The patch this antibody covers on its target, an SH3 domain-containing protein, is a set of strands and connecting loops. Arginines and acidic side chains are scattered across it, with tyrosines and small hydrophobic groups between them. All the structures and outcomes here are computed predictions, and none comes from an assay.

Target sequence: MSTNFELRRQTDDLVYSFARADRPDGLLGFKRADRDLWIVFKGRLGWVAWDDENQVVAGRPWNVLPEDQPADCPPQGDWVSKKGNRSYVYELVHVNPSDP

Starting antibody Fv: VH: EVQLVESGPGLVQPSQSLSITCTVSGFSLDDFSIHWVRQSPGKGLEWLGVIYDDDETSYNAAFISRLSITKDNSKSQVFFKMNSLQPNDTAVYYCDRRSNIYSGIAYWGQGTLVTVSA VL: DVLMTQSPLSLPVSLGDQASISCRSSQTLTYRKGNTYLEWYLQKPGQSPKLLIYKVSERAYGVPDRFSGSGSGTDFTLKISRVEAEDLGVYYCFQASYAQKTFGGGTKLEIK

Predicted structure:
């Protein structure tokens, strides 16, 4: 059962929505509705926001070690990313699934 | 002085594209998001989309297939483009700078009327 | 989609009355830490909307203290303690707590 997630930016009203989608590499992934940007469990890094187009990590859970993260879903709470010289903080939330 | 001014074509033929420019002054588009809202004659307000300080965009799902919002920070301009207009797209179109978490001040343009001929 | 339902659609008042306008969301706006982006606007004929309340209960710059906002979850209220002639017009609630931002349908405040 897919779980929908949101990343809610803490300084403004920006919200990204993610839904479970198949990845060609076989990893469990959740894709942003409007871009080829993913939430994936990437080996020793744990859960990351992954930009497939540019092949880079776009964001990470704040202060949650990979071994403390759930194996089947990204951790709720603060996520951080950097764009140029600016840092952005998001809250990852699990939204009510259509089918509990 | 913060100001937003919409500039649009006034009249558009059915199936054609609409282009509106929002020219801003008194602030940098590097620091603020710009939202687009329309209001059909005699109807309420309808949110259309947003472009954020970092160029990220979000669109009303009903419009996402035909709407594009872009900007040029060096010109202090935001560009609204909507394709395949129909008569029910007749409305006043606004750009606005919403309040943020640090201030309770919102700035709206005066709006530009766009009529799609029947 | 988050539907924002306002009631009443029309609210006739006498000057000096208290007025109360309701806005209900189809999904909760208060389930996360951080800000609840629930706003109230007043639009007078021929004018752009003017912000009255942001973040549920914060008065915008220059807005008189007779305006107050409250609520949580799915239920939000704008109150005007003593209606003045300058308060007449159409009131809209707006939520920006979801990716799809939505306005309510409007409430017209008018003289009896």
């Amino acid at each position: 059962m897919s779980t929908n997630f949101e990343l809610r930016r803490q300084t403004d009203d920006l919200v990204y929505s993610f839904a479970r989608a198949d990845r060609p590499d076989g990893l469990l992934g959740f894709k942003r509705a409007d871009r080829d940007l993913w939430i994936v469990f990437k080996g020793r890094l744990g859960w990351v926001a992954w930009d497939d187009e540019n092949q880079v990590v776009a964001g990470r859970p704040w202060n949650v070690l990979p071994e403390d993260q759930p194996a089947d879903c990204p951790p709720q709470g603060d996520w951080v990313s950097k764009k140029g010289n600016r840092s952005y903080v998001y809250e990852l939330v699990h939204v009510n699934p259509s089918d509990p | 002085e913060v100001q937003l001014v919409e500039s649009g074509p006034g009249l558009v033929q059915p199936s054609q594209s609409l282009s509106i420019t929002c020219t801003v002054s008194g602030f940098s588009l590097d620091d603020f998001s710009i939202h687009w809202v329309r209001q059909s004659p005699g109807k309420g307000l309808e949110w259309l989309g947003v472009i954020y300080d970092d160029d990220e965009t979000s669109y009303n799902a009903a419009f996402i297939s035909r709407l594009s919002i872009t900007k040029d920070n060096s010109k202090s301009q935001v560009f609204f483009k909507m394709n395949s207009l129909q008569p029910n797209d007749t409305a006043v179109y606004y750009c606005d700078r919403r309040s943020n978490i640090y201030s309770g001040i919102a700035y709206w343009g005066q709006g530009t009327l766009v009529t799609v001929s029947a | 989609d988050v539907l924002m339902t306002q009631s009443p659609l029309s609210l006739p008042v006498s000057l000096g009355d208290q007025a109360s306008i309701s806005c209900r969301s189809s999904q909760t706006l208060t389930y996360r830490k951080g800000n609840t982006y629930l706003e109230w606007y007043l639009q007078k004929p021929g004018q752009s909307p003017k912000l009255l309340i942001y973040k549920v209960s914060e008065r915008a710059y220059g807005v008189p203290d007779r305006f107050s906002g409250s609520g949580s979850g799915t239920d939000f209220t704008l109150k005007i303690s003593r209606v003045e002639a300058e308060d007449l017009g159409v009131y809209y609630c707006f939520q920006a707590s979801y990716a799809q931002k939505t306005f309510g349908g409007g409430t017209k405040l008018e003289i009896k």

Numbering runs sequentially along each chain. Antibody residues are labelled VH or VL, and unlabelled ones belong to the target. Each mutant is built on the running best, initially the starting design, and compared with it.

The first mutant, VH Y52H/D53E/R98E with VL K101R, looks like a far worse binder in the prediction. It has no reliable pose, so only the old contacts can guide us. VH Y52, VH R98 and VL K101 all engage D13, while VH D53 pairs with R9 and R86. Putting glutamate where an arginine faced D13 plausibly causes repulsion, though the mutations cannot be separated.

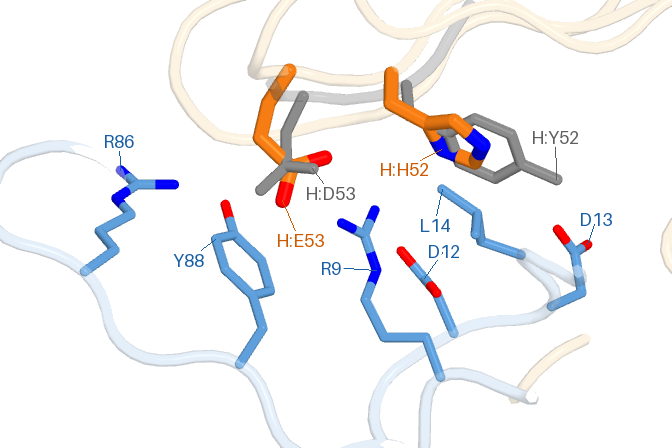
VH D53E/Y52H overlaid on the earlier pose near R9, D13 and R86, with old side chains gray, new ones orange and target residues blue. The close-ups each come from a single predicted structure, whose polar contacts are dashed; only those that persist from model to model count as bonds in the text.

VH Y52P with VL Y98D is predicted to bind better, and becomes the running best. The contacts do not explain why. In CDR-H2, the proline keeps L14 but gives up D12 and D13, and VH D53 loses R86 and Y88. VL D98 sits near the like-charged E6. There is some compensation nearby: VH V50 meets L14, VH D54 hydrogen-bonds to Y90, and the VH E56 backbone bonds to Y16.

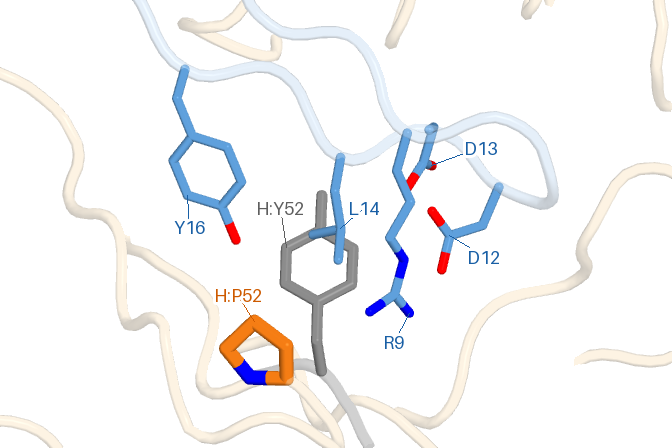
VH Y52P beside D12, D13 and L14.

With VH R98A, predicted affinity is far lower, and no dependable pose emerges. Alanine cannot make the salt bridge from CDR-H3 to D13. Since this is the only mutation, the arginine appears important, probably for that charge pairing.

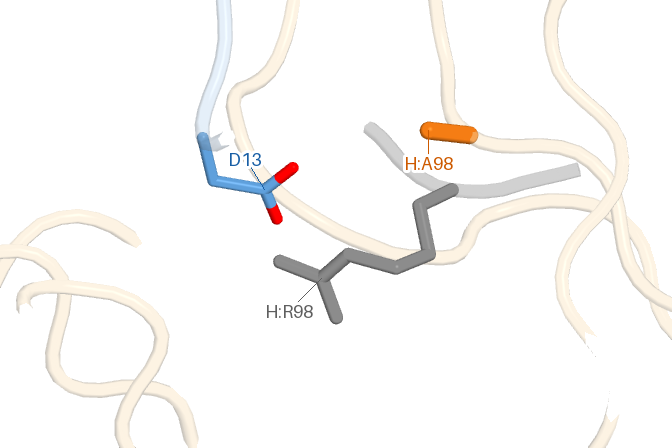
VH R98A superimposed on the earlier pose, next to D13.

VH D53H is predicted to be strongly affinity-reducing. The aspartate pairs with R9, and a mostly neutral histidine cannot replace its negative charge. That loss may matter in this version of the loop, but the new placement is too uncertain to tell.

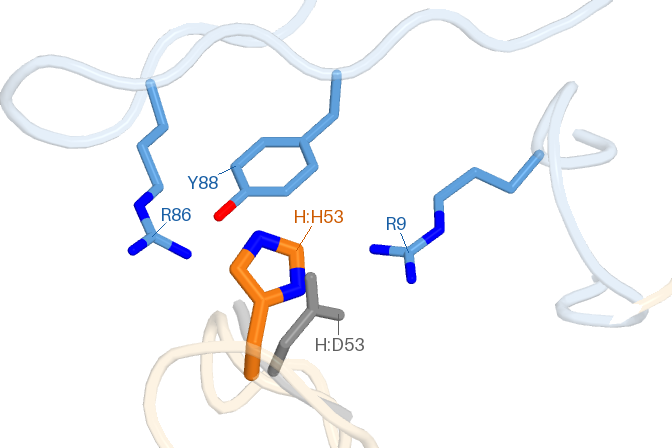
VH D53H on the earlier pose, with R9, R86 and Y88.

The VL A99M mutant looks like a much worse binder computationally. The CDR-L3 alanine rests against V15. Methionine might seem a natural partner for valine, yet the complex no longer settles into a credible arrangement, and the old contact does not reveal why.

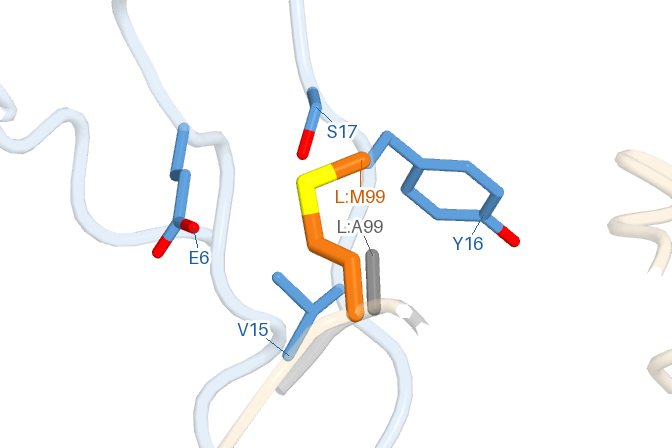
VL A99M laid over the earlier pose near V15 and Y16.

VH S58W is expected to bind far worse. The small CDR-H2 serine lies against Y16, where a bulky indole may not fit. Crowding is only an inference, as the mutant has no trustworthy pose.

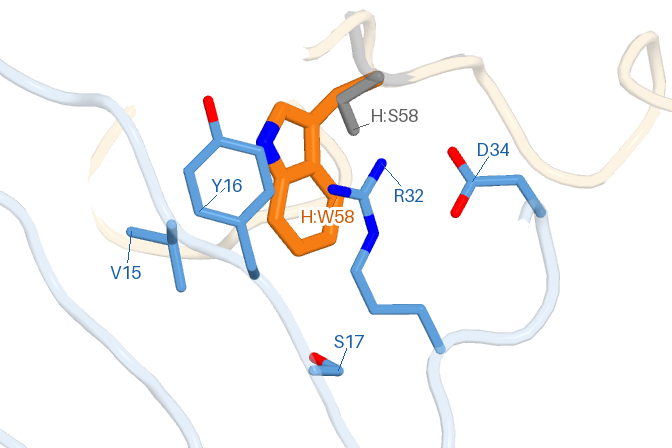
VH S58W placed in the earlier pose, with Y16, R32 and D34.

For VH D53H with VL Y31F, predicted affinity is much lower, and the binding position is unresolved. The R9 salt bridge from VH D53 is removed again, while VL Y31 only grazes R8, D13 and V15 in the running best. The histidine already causes a large drop alone, so we learn little about the phenylalanine.

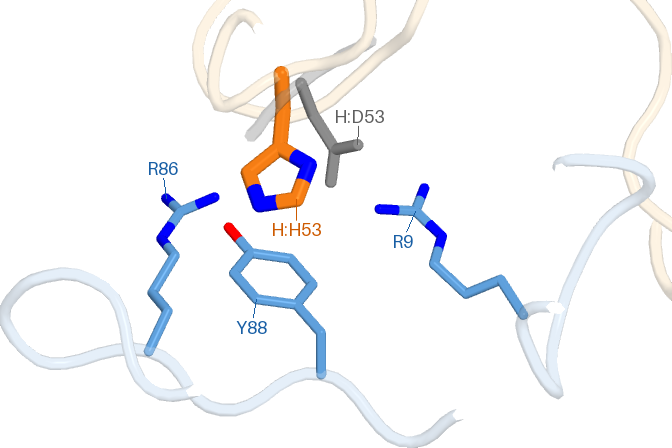
VH D53H overlaid on the earlier pose beside R9, R86 and Y88.

The prediction marks VH D54G/E56Y/S58T with VL S97L as strongly affinity-reducing, with no convincing pose. VH D54 pairs with R9, and VH E56 with R32, R35 and K83. Stripping both acids from such basic surroundings is a likely cause. The other mutations, at lighter contacts with Y16 and V15, cannot be judged separately.

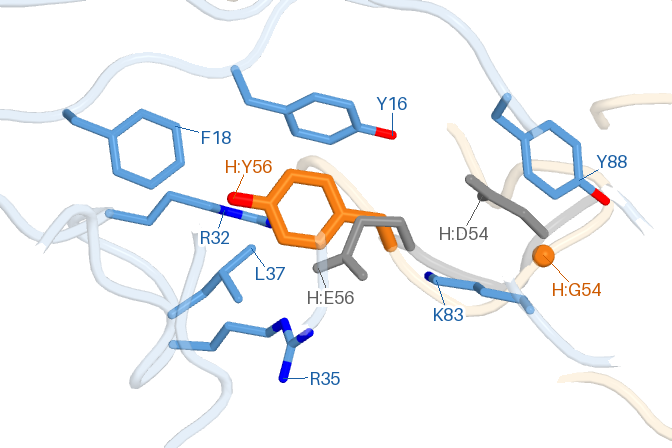
VH E56Y/D54G superimposed on the earlier pose near Y16, R32, R35 and K83.

VH P52Y/D53H/T57I with VL A99R looks like a better binder in the model, and all four mutations carry forward. The restored tyrosine covers D12, D13 and L14 and hydrogen-bonds to D13. VH H53 trades the R9 salt bridge for a hydrogen bond to Y88. VH I57 loses a backbone bond to R32 and only brushes D34, while VL R99 keeps the V15 contact.

No single mutation earns the credit, but context evidently matters: the histidine that fares badly beside proline is accommodated here. The long arginine also suggests that size alone does not explain the methionine result at VL 99.

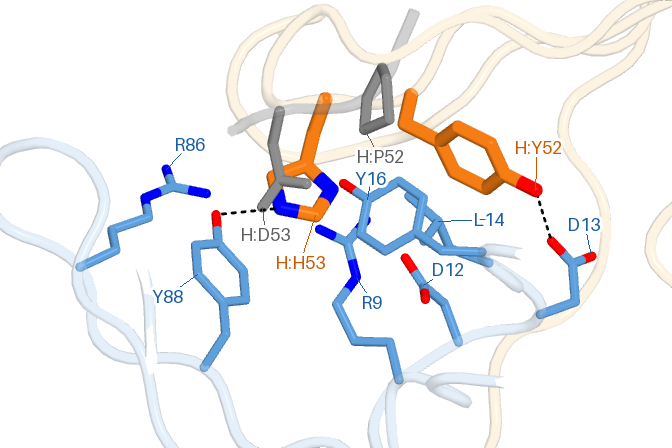
VH P52Y/D53H with D12, D13, L14 and Y88.

VH H53E with VL A96S is predicted to bind worse, despite attractive new contacts. The glutamate pairs with R9 and keeps the Y88 bond, and the serine hydrogen-bonds to D13. However, the glutamate also approaches the negative D12, and VH R98 loses its salt bridge to D13. Those costs may outweigh the gains.

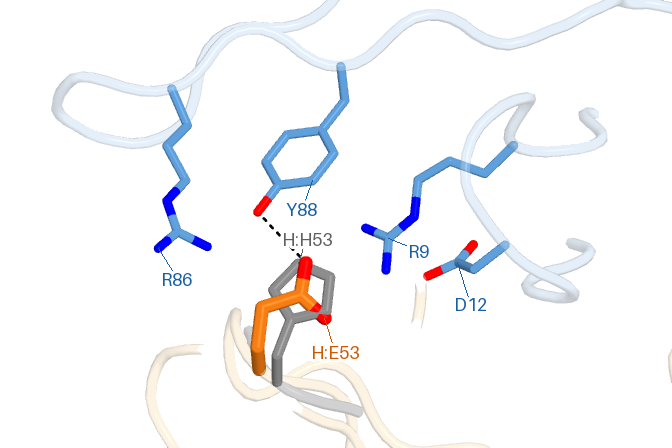
VH H53E among R9, D12, R86 and Y88.

VH Y52K/D54Y with VL K33N/S97E has far lower predicted affinity and cannot be placed with confidence. It removes the ring over D12 to L14, the VH D54 salt bridges to R9 and K83, and the VL K33 salt bridge to D78. It also alters VL S97, whose backbone bonds to R8. Any of these could contribute.

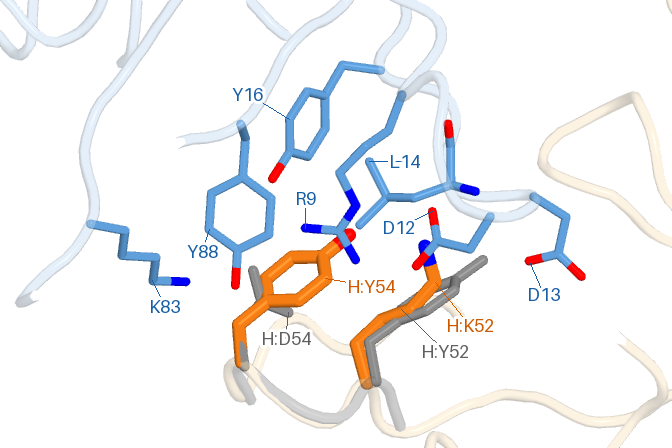
VH D54Y/Y52K laid over the earlier pose near R9, D13, L14 and K83.

VL G34T is predicted to be affinity-enhancing, and joins the running best. The CDR-L1 glycine hardly reaches E91. Threonine hydrogen-bonds to R8 and E91 and nestles against R8 and Q10, while the backbones of VL T34 and VL K33 also bond to E91. A small side chain with both a hydroxyl and a methyl seems well suited to filling this polar gap.

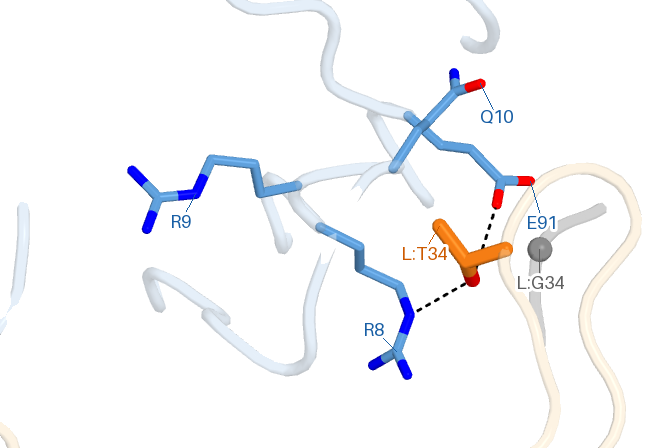
VL G34T with R8, Q10 and E91.

The VL Y31F mutant is modelled as neither a better nor a worse binder, so tyrosine stays. Without the hydroxyl, the hydrogen bond to R8 disappears, but the ring still lies against R8 and now meets V93. The VL R32 backbone also gains a bond to E91. The hydroxyl appears dispensable here, or its loss is offset.

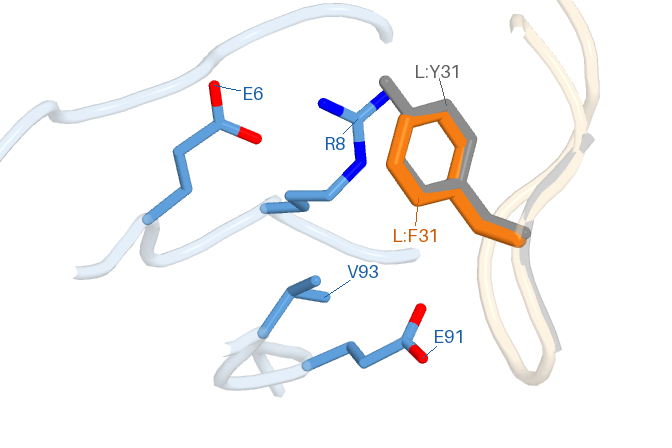
VL Y31F near R8, E91 and V93.

VH D54E/R98T is expected to bind far worse. The longer acid keeps its salt bridge to R9 but loses the one to K83, and the threonine makes no lasting contact in place of the D13 pairing. VH I101 also loses T11, and VL T34 loses Q10 and its bond to R8. Given the alanine result, the missing arginine is a likely contributor, though the glutamate may share the cost.

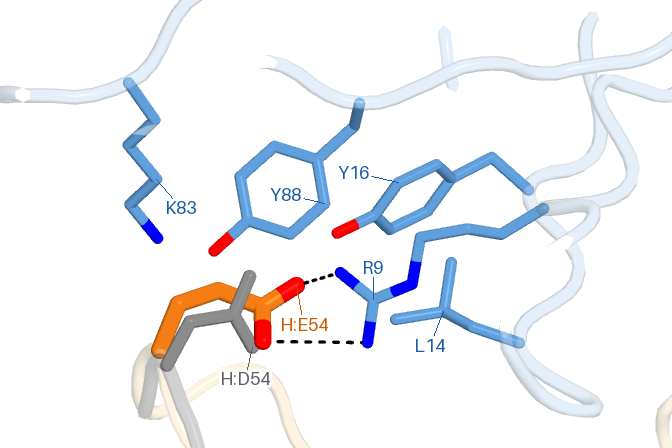
VH D54E beside R9, K83 and Y88.

For VH D30S/D54F with VL Y37D/R99Y, predicted affinity is much lower, and no clear pose forms. The salt bridges from VH D54 to R9 and K83 cannot survive, nor can the one VL R99 now makes to D34. VL Y37D swaps a ring against D12 and D13 for a potentially repellent acid. VH D30 reaches R86 through its backbone, so that change may matter less.

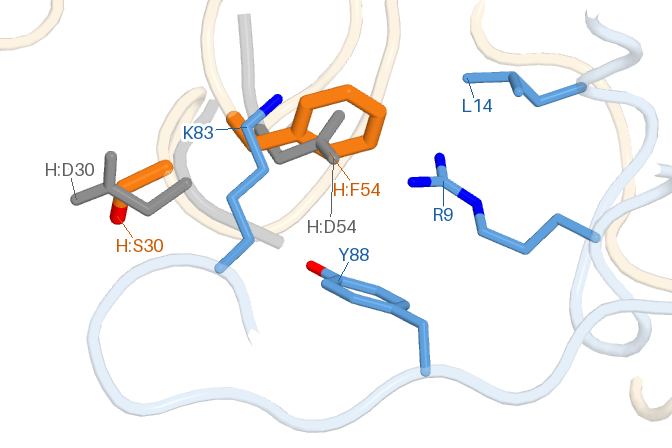
VH D54F/D30S overlaid on the earlier pose near R9, K83 and Y88.

The best design overall carries VH D53H/T57I and VL G34T/Y98D/A99R, with VH Y52 back as it began. It is predicted to bind far better than the start, although confidence in its interface is moderate.

Final sequence: VH: EVQLVESGPGLVQPSQSLSITCTVSGFSLDDFSIHWVRQSPGKGLEWLGVIYHDDEISYNAAFISRLSITKDNSKSQVFFKMNSLQPNDTAVYYCDRRSNIYSGIAYWGQGTLVTVSA VL: DVLMTQSPLSLPVSLGDQASISCRSSQTLTYRKTNTYLEWYLQKPGQSPKLLIYKVSERAYGVPDRFSGSGSGTDFTLKISRVEAEDLGVYYCFQASDRQKTFGGGTKLEIK

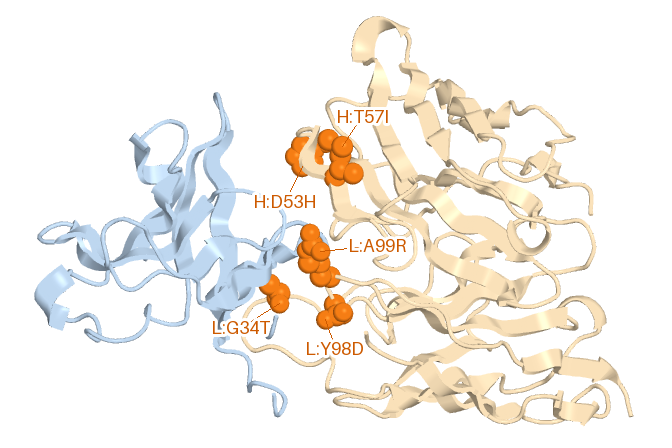
The whole final complex, with the target pale blue, the antibody pale orange and side chains that differ from the start as orange spheres.

The predictions favor a binder that gathers around the target's acidic D12 and D13. Arginine at VH 98 supplies the countercharge, supported by VL K101 and tyrosines at VL 37 and VH 52, though proline can serve at the latter. On the basic side, they favor aspartate at VH 54 for R9 and K83, and glutamate at VH 56 for R32 and K83, although neither is tested alone. Histidine at VH 53 bonds to R86 and Y88, but its success depends on the accompanying mutations.

In the light chain, the clearest preference is a small polar threonine at VL 34, between R8 and E91. Either tyrosine or phenylalanine suits VL 31, while VL K33 and VL R99 offer positive charges to D78 and D34. The predictions discourage replacing VH R98, removing the acids at VH 54 and 56, adding acids beside D12 and D13, and introducing tryptophan at VH 58 or methionine at VL 99.